# Mutations in a minibinder against NADH-quinone oxidoreductase subunit C

The target was NADH-quinone oxidoreductase subunit C from Actinomycetota.

Target sequence: MTDEVHADEVHTDEGSSAAPGHPTLRALAEAFPSVGWEEFRPPAGPYQPIAHVDRGDLVAFLTAARDAGFETFVDLCGVDHLGRRPRFEVVIGILSIRDRLRLRIRVPVPGDDPVVPTITGVYAGANFYERETWDLFGIEFEGHPDLARLLLPDDWEGHPLRKDYGVGSVPVQFKAAHRVR

Starting binder sequence: SAFERLLDEAEELLEEVVADAEDDDDHEEGERFFSSIRLARRVSGRRGDERRYKRALYFLLRHLERFVEYYDIDERQARRAAAIKAHIYELLR

Co-folded model of the target and the binder:
Amino acid sequence: MTDEVHADEVHTDEGSSAAPGHPTLRALAEAFPSVGWEEFRPPAGPYQPIAHVDRGDLVAFLTAARDAGFETFVDLCGVDHLGRRPRFEVVIGILSIRDRLRLRIRVPVPGDDPVVPTITGVYAGANFYERETWDLFGIEFEGHPDLARLLLPDDWEGHPLRKDYGVGSVPVQFKAAHRVR
Amino acid sequence: SAFERLLDEAEELLEEVVADAEDDDDHEEGERFFSSIRLARRVSGRRGDERRYKRALYFLLRHLERFVEYYDIDERQARRAAAIKAHIYELLR
């Protein structure tokens, strides 16, 4: 009995799905080949490339981005994609003043395990934004020094920006709510 | 109240701008601005907690600024956004 000869190929590093043009971003893409890239050119806002980063790579990616010149933390917020898997995202904005370049990081987060690492060790300015996100969406930031409610009263039940929150489900239909009736 | 009127004005601006926008990923910035308005309304009844009140105003300001950065707004809408920002700054004083 003879086995078929299989041409096993050498391991191939997977590149980014859409490699960025900017040299700084290309260096990040080469260092993190599992990261997906997307370009965003809003009609009125700044050019803002997007990196899709798994939560397991997040701290390492942000550390490398900071060391590459993205020293300014801009924003961190949650998103609930109720009908999608993974259900949640954490969206982070950072800025390189030197390169005059913004970078948006999108981190998918599972609905049944809504945990990501804190980024406060990379960007201290994220502290209150992580508390806001936990407060509103119930996404936990593992390692945060004081993950407590920030905007809602301490006795509030639940996380009101989740799209399946009681009467709070209306916000998840934002696009439908603003359509002309 | 003046605070509630500020939030009404912010919500009206949001609704107008988003109604004009093309259906795309820009809606995350709209959702965040809407969320900031909702939360500001929620904490307004707790004015005895000055820190939560001011944090809600900073949250609102940040998301208004990002909203107008990402959406294509006209000159009238820009003036309305500037007026809302001025009012937020007055309340933060």
């Amino acid at each position: 009995m003879t086995d078929e000869v299989h041409a096993d190929e050498v391991h191939t590093d997977e590149g980014s799905s859409a490699a960025p043009g900017h040299p700084t971003l290309r260096a990040l893409a080469e260092a993190f080949p599992s990261v997906g890239w997307e370009e965003f050119r809003p009609p009125a806002g700044p050019y803002q490339p997007i990196a899709h980063v798994d939560r397991g790579d997040l701290v390492a990616f942000l550390t490398a981005a900071r060391d590459a010149g993205f020293e300014t933390f801009v924003d961190l917020c949650g998103v609930d994609h109720l009908g999608r898997r993974p259900r949640f995202e954490v969206v982070i904005g950072i800025l390189s003043i030197r390169d005059r370049l913004r970078l948006r990081i999108r981190v998918p987060v599972p609905g049944d395990d809504p945990v990501v690492p804190t980024i406060t060790g990379v960007y201290a300015g994220a502290n209150f934004y992580e508390r806001e996100t936990w407060d509103l969406f119930g996404i936990e930031f593992e390692g945060h020094p004081d993950l407590a409610r920030l905007l809602l009263p301490d006795d509030w039940e639940g996380h009101p920006l989740r799209k399946d929150y009681g009467v709070g489900s209306v916000p998840v239909q934002f696009k439908a709510a603003h359509r002309v009736r | 109240s003046a605070f509630e009127r500020l939030l009404d004005e912010a919500e009206e601006l949001l609704e107008e701008v988003v109604a004009d926008a093309e259906d795309d990923d820009d809606h995350e910035e709209g959702e965040r601005f809407f969320s900031s308005i909702r939360l500001a309304r929620r904490v307004s009844g707790r004015r005895g907690d000055e820190r939560r009140y001011k944090r809600a105003l900073y949250f609102l300001l940040r998301h208004l600024e990002r909203f107008v950065e990402y959406y294509d707004i006209d000159e009238r809408q820009a003036r309305r956004a500037a007026a809302i920002k001025a009012h937020i700054y007055e309340l933060l004083r």

All structures and binding effects described here came from computation rather than measurement.

## Helices 1 to 3 and the first loop

The first mutant combined Val18→Glu in binder helix 1 with Phe59→Arg and Glu69→Arg in helix 3. The starting design had no reliable placement on the target, so the original contacts were unknown. The mutant was predicted to bind more weakly and was discarded. Its placement was also uncertain, leaving the result unexplained.

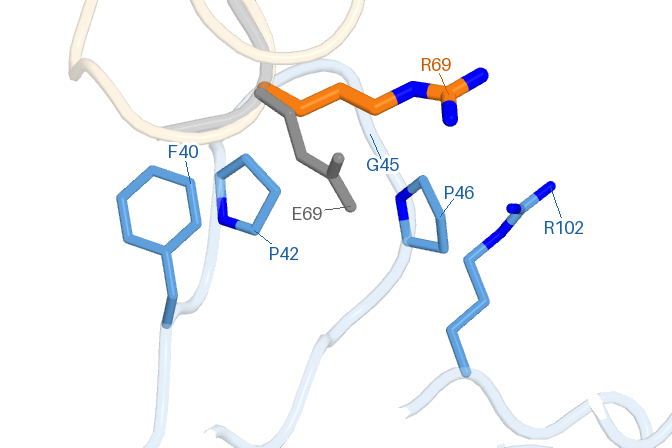
Glu69→Arg near target Phe40, Pro42, Gly45, Pro46 and Arg102, with the old binder overlaid on the new pose (old side chain gray, new orange, target blue). Each close-up shows one of several predicted models, with close polar atoms joined by dashes; only those that persist from model to model count as bonds in the text.

Gly30→Ala added a methyl group to helix 2, again at a position of unknown contacts. Predicted binding was essentially unchanged, and no dependable pose emerged. The starting design remained the incumbent.

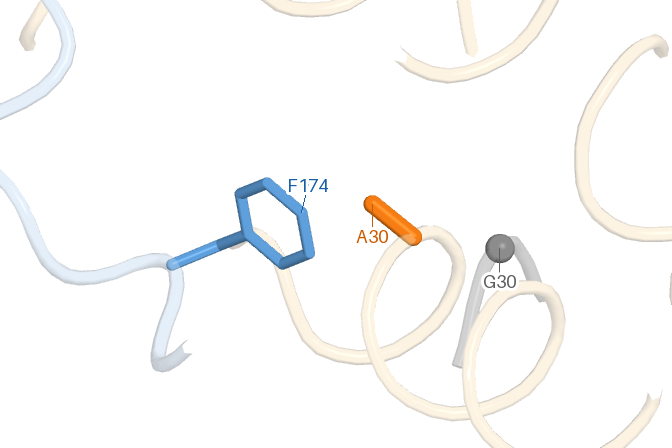
Gly30→Ala beside target Phe174.

Asp26→Asn in the first loop was paired with Ser35→Asn in helix 2; neither original residue could be placed. This mutant was predicted to bind more tightly and became the incumbent. A pose could now be assigned, with Asn26 grazing target Phe40 and Asn35 resting against target Leu161. Either mutation could have been responsible.

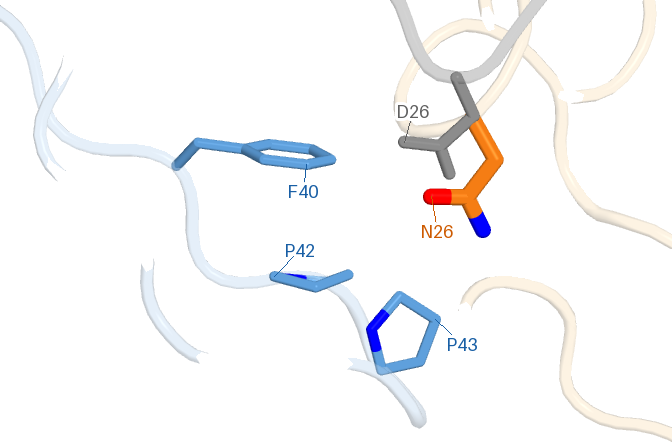
Asp26→Asn with target Phe40, Pro42 and Pro43.

Glu11→Ser changed a helix 1 residue with no persistent target contact. The mutant was predicted to bind about as tightly as the incumbent and was not kept. Serine also stayed clear of the target, suggesting a position outside the interface.

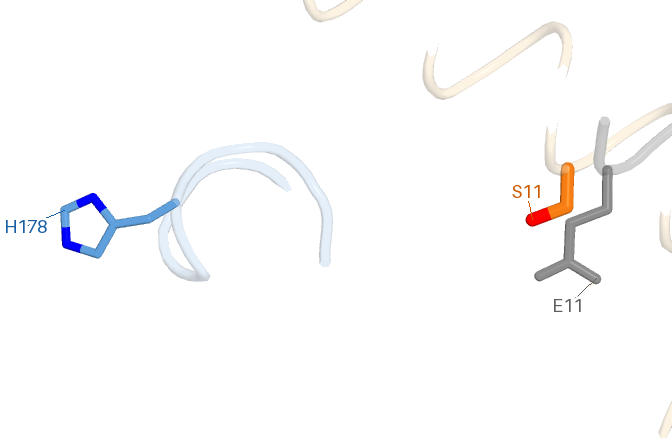
Glu11→Ser and target His178.

Leu14→Arg replaced a helix 1 side chain that lay against target Phe174. Weaker binding was predicted, and leucine stayed. Arginine made no lasting contact, so the loss of nonpolar packing on the ring was a likely cause.

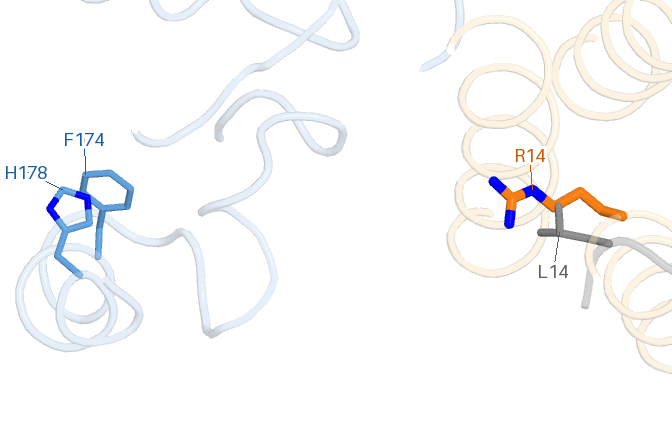
Leu14→Arg near target Phe174 and His178.

## The first loop and the start of helix 2

Asp25→Glu, Glu28→Leu and Phe59→Asn came together. Asp25 had no regular partner, Glu28 touched target Val79 and formed salt bridges with Arg104 and Arg106, and Phe59 packed against target Glu132, Leu136 and Leu151. The mutant was predicted to bind much more weakly and was rejected. It had no reliable pose. Putting a small polar group against the leucines was a plausible cause, though not separable from the other mutations.

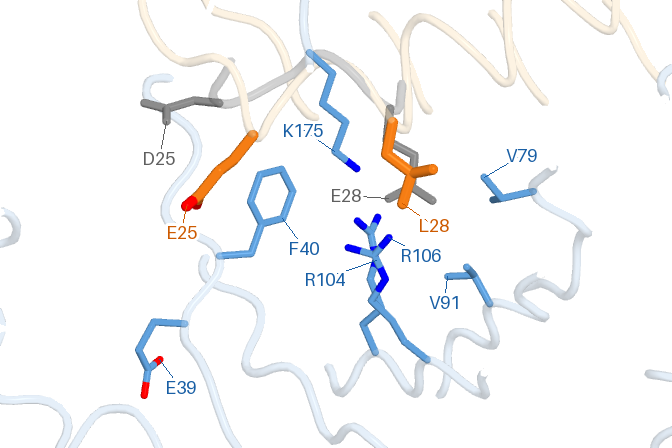
Glu28→Leu and Asp25→Glu with target Phe40, Val79, Val91, Arg104, Arg106 and Lys175.

Gly30→Pro altered a residue that only brushed target Phe174. Predicted binding fell sharply, so glycine was retained. The complex could no longer be placed with confidence. Because alanine had been neutral in the starting design, proline's distortion of the helix seemed a likelier explanation than the mere addition of a side chain.

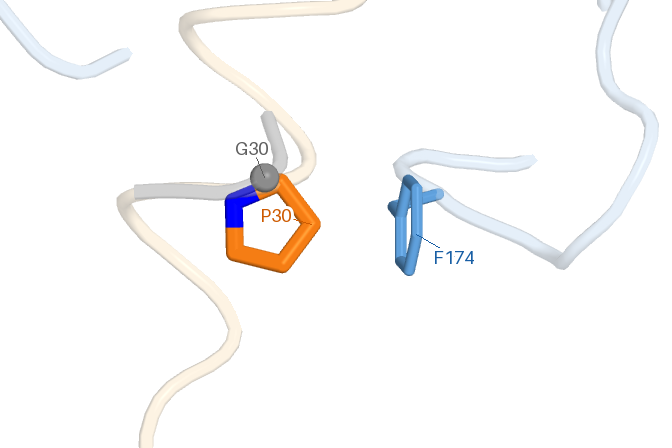
Gly30→Pro beside target Phe174.

Asp25→Asn, at the unpartnered loop position, accompanied Arg32→Glu. Arg32 lay against target Cys77, close to the like-charged Arg104. The pair was predicted to bind far more weakly and was dropped. No trustworthy pose remained. Glutamate may have been repelled by nearby target Asp75, but the loop mutation could also have mattered.

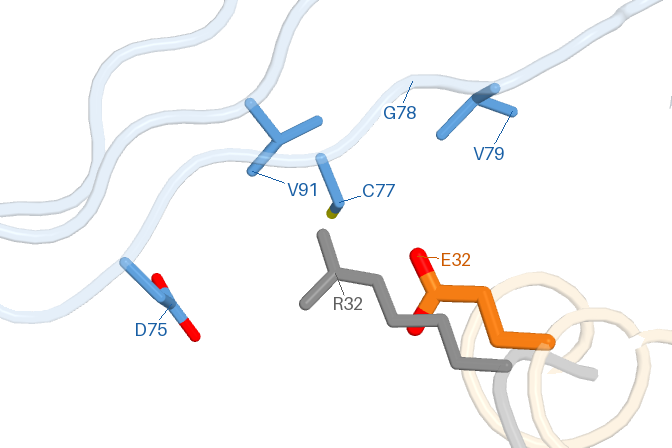
Arg32→Glu among target Asp75, Cys77, Gly78, Val79 and Val91.

Glu28→Val removed the side chain that touched target Val79 and paired with Arg104 and Arg106. This mutant was predicted to bind much more tightly and became the incumbent. Valine itself only skimmed the arginines, but the preceding loop gained contacts: Asp24 packed on target Phe40, Asp25 made a backbone hydrogen bond to target Arg106, and Asn26 hydrogen-bonded to target Glu38. The compact side chain probably let the loop settle against the target's strands, outweighing the lost salt bridges.

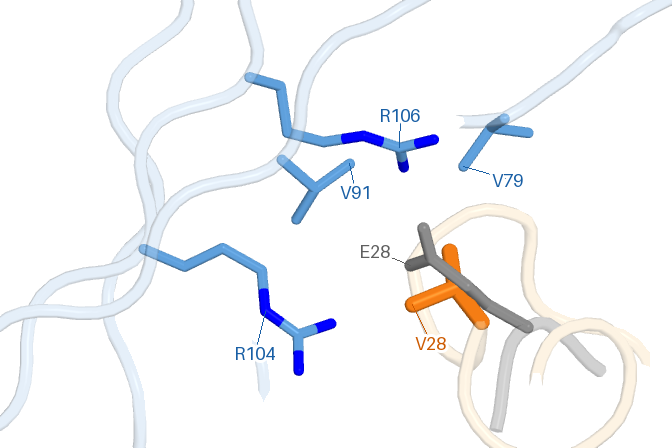
Glu28→Val facing target Val79, Val91, Arg104 and Arg106.

## Helix 3

Tyr70→Asp removed a ring that packed against target Phe40, Pro42 and Pro46 and hydrogen-bonded to Gln48. Much weaker binding was predicted, and tyrosine was kept. Aspartate still touched Phe40 and formed a salt bridge with target Arg104, but the proline contacts disappeared, as did packing by binder Asp24, Asn26 and His27. An ion pair apparently could not replace the broad aromatic surface.

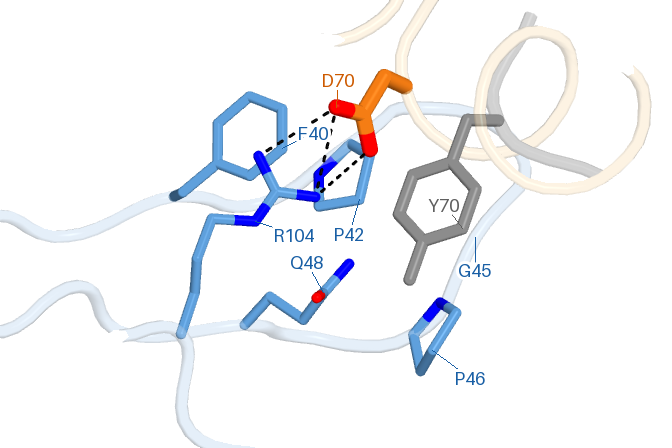
Tyr70→Asp with target Phe40, Pro42, Gly45, Pro46, Gln48 and Arg104.

Phe59→Leu shrank a side chain that spanned target Glu132, Leu136, Leu151 and Leu161. The mutant was predicted to bind far more weakly and was set aside. Leucine reached only Glu132 and Leu151, and the distant first loop lost its new hydrogen bonds. The site appeared to need the ring's size as well as its hydrophobicity.

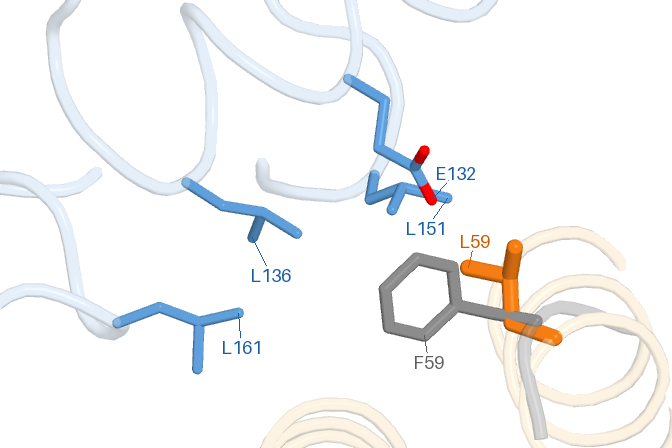
Phe59→Leu against target Glu132, Leu136, Leu151 and Leu161.

Tyr70→Asp was tested again, now with Ala83→Glu in helix 4. Tyr70 held the target's Phe40 and proline patch, whereas Ala83 had no stable contact. Predicted binding was again far weaker, leaving the incumbent in place. Asp70 made the same contacts as before and Glu83 found no partner, so losing tyrosine probably accounted for the result.

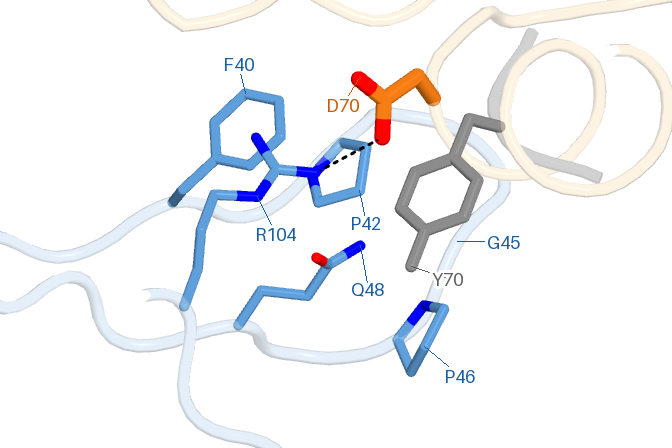
Tyr70→Asp in the double mutant, with target Phe40, Pro42, Pro46, Gln48 and Arg104.

## The end of helix 1 and the first loop

Asp23→Phe replaced a loop residue lying against target Lys175. This mutant was predicted to bind much more weakly and was not adopted. Phenylalanine found no steady partner, and binder Tyr70 slipped off target Phe40. A small acid probably suited both the lysine and the loop's shape better.

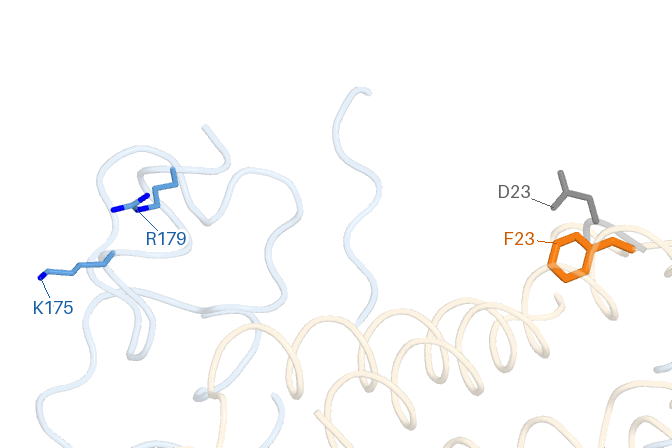
Asp23→Phe near target Lys175 and Arg179.

Val18→Arg, Asp24→Asn and His27→Asp were combined. Val18 packed on target Phe174, Asp24 on Phe40, and His27 on Phe40 and Pro43. Binding was predicted to weaken, and none was carried forward. Arg18 only grazed target Phe174 and Lys175, Asn24 lost contact, and Asp27 merely brushed Phe174. Packing thus diminished at both target phenylalanines, although no single mutation could be blamed.

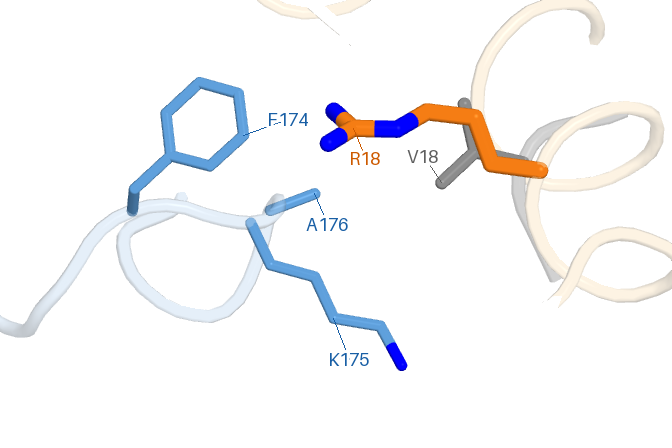
Val18→Arg with target Phe174, Lys175 and Ala176.

## Helix 2 and its neighbours

Arg32→Gln and Arg42→Leu in helix 2 were joined by Arg66→Thr in helix 3. Arg32 and Arg66 both formed salt bridges with target Asp75. Arg32 also touched target Cys77 and sat near Arg104, while Arg42 lay on target Tyr165. The mutant was predicted to bind more tightly and became the incumbent. Gln32 kept the Cys77 contact, Leu42 packed on target Trp156 and Pro160, and Thr66 had no steady partner. Nonpolar packing and reduced repulsion from Arg104 may together have outweighed the lost salt bridges.

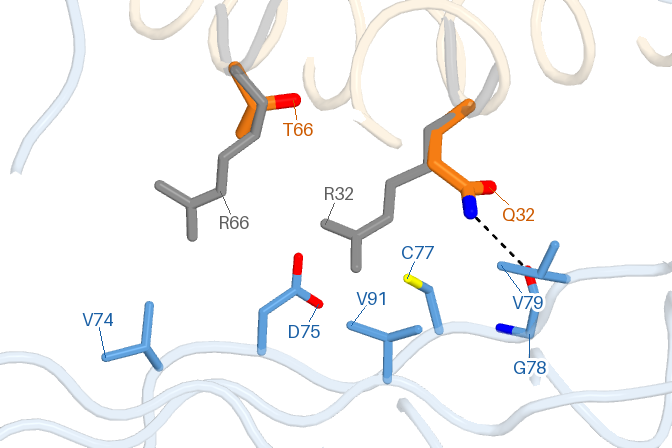
Arg32→Gln and Arg66→Thr around target Val74, Asp75, Cys77, Val79 and Val91.

Arg46→Leu and Arg47→Leu changed the loop after helix 2, where Arg46 rested on target Trp156 and Arg47 had no consistent contact. The prediction was for weaker binding, so both were rejected. Leu46 still met Trp156 and Leu47 remained free, but the binder shifted, and its Asp25 and Asn26 lost polar bonds to target Arg84, Arg106 and Glu38. The local contacts did not explain the shift.

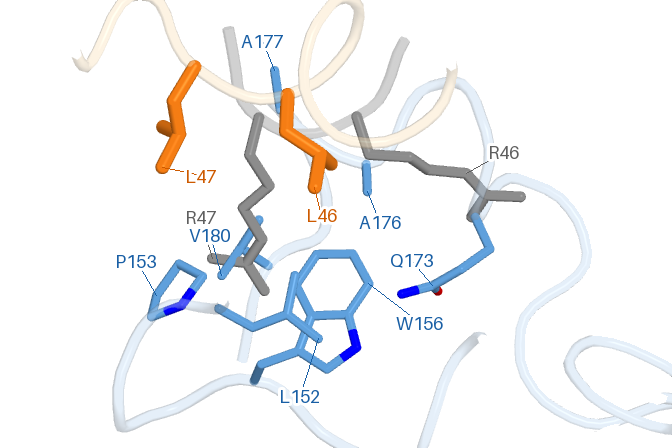
Arg46→Leu and Arg47→Leu near target Leu152, Pro153 and Trp156.

His27→Met, Gln32→Met and Arg47→Trp came next. His27 touched target Phe40 and Pro43, Gln32 touched target Cys77, and Arg47 was unengaged. Tighter binding was predicted, and this mutant became the incumbent. Met27 added target Pro42 to its contacts, Met32 stayed on Cys77, and Trp47 lightly touched target Leu151 and Pro153. Binder Leu39 also reached target Pro160, and Val43 reached target Leu152 and Trp156. The broader hydrophobic contact probably helped, though individual contributions were unresolved.

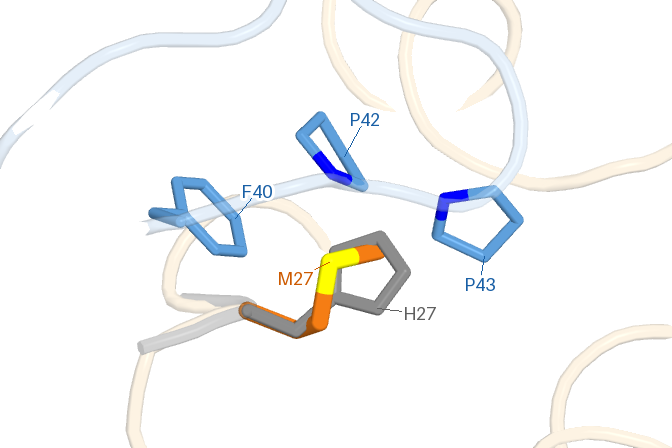
His27→Met against target Phe40, Pro42 and Pro43.

Glu29→Pro replaced a helix 2 residue that formed a salt bridge with target Arg104. The mutant was predicted to bind far more weakly and was discarded. Proline made no stable contact. The lost ion pair, a constrained backbone, or both could have been responsible.

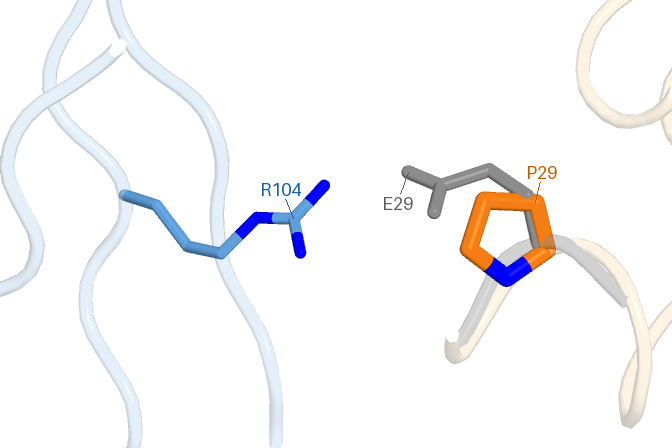
Glu29→Pro and target Arg104.

## The interface as a whole

The best design was the mutant that introduced Met27, Met32 and Trp47. It also carried Asn26, Val28, Asn35, Leu42 and Thr66. It had a confidently modelled interface and was predicted to bind much more tightly than the starting design.

Final binder sequence: SAFERLLDEAEELLEEVVADAEDDDNMVEGEMFFNSIRLARLVSGRWGDERRYKRALYFLLRHLETFVEYYDIDERQARRAAAIKAHIYELLR

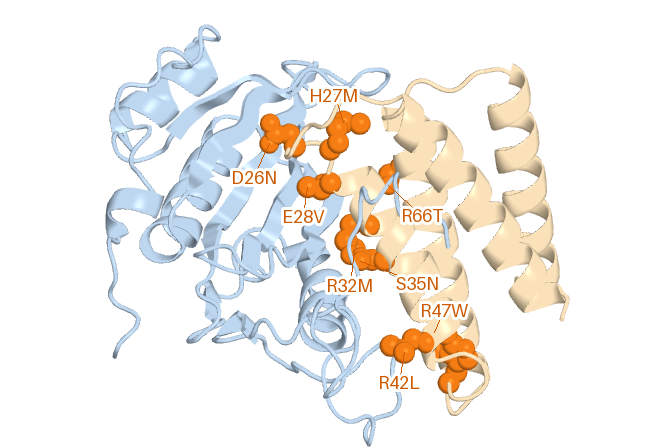
The final complex, with the target pale blue, the binder pale orange and side chains differing from the start as orange spheres.

The predictions favored large aromatics at two binder positions: Phe59 against target Leu136, Leu151 and Leu161, and Tyr70 against target Phe40, Pro42 and Pro46. They also favored compact Val28, which finally packed on target Val79 and Val91, with the preceding loop free to form polar bonds. There, binder Asp23 paired with target Lys175, Asp25 with Arg84, and Asn26 with Glu38 and Arg106, while adjacent Glu29 held target Arg104.

Nonpolar side chains appeared to suit the remaining patches, though most were tested only in combination. Binder Met27 lay by target Phe40, Met32 on Cys77, Val18 and Phe34 on Phe174, and Leu39, Leu42 and Val43 around Trp156 and Pro160.

The predictions argued against proline at binder positions 29 and 30, arginine at 14, phenylalanine at 23, and shrinking either aromatic anchor. Salt bridges were not favored for their own sake: some were given up with a predicted gain, and a new one did not compensate for lost packing.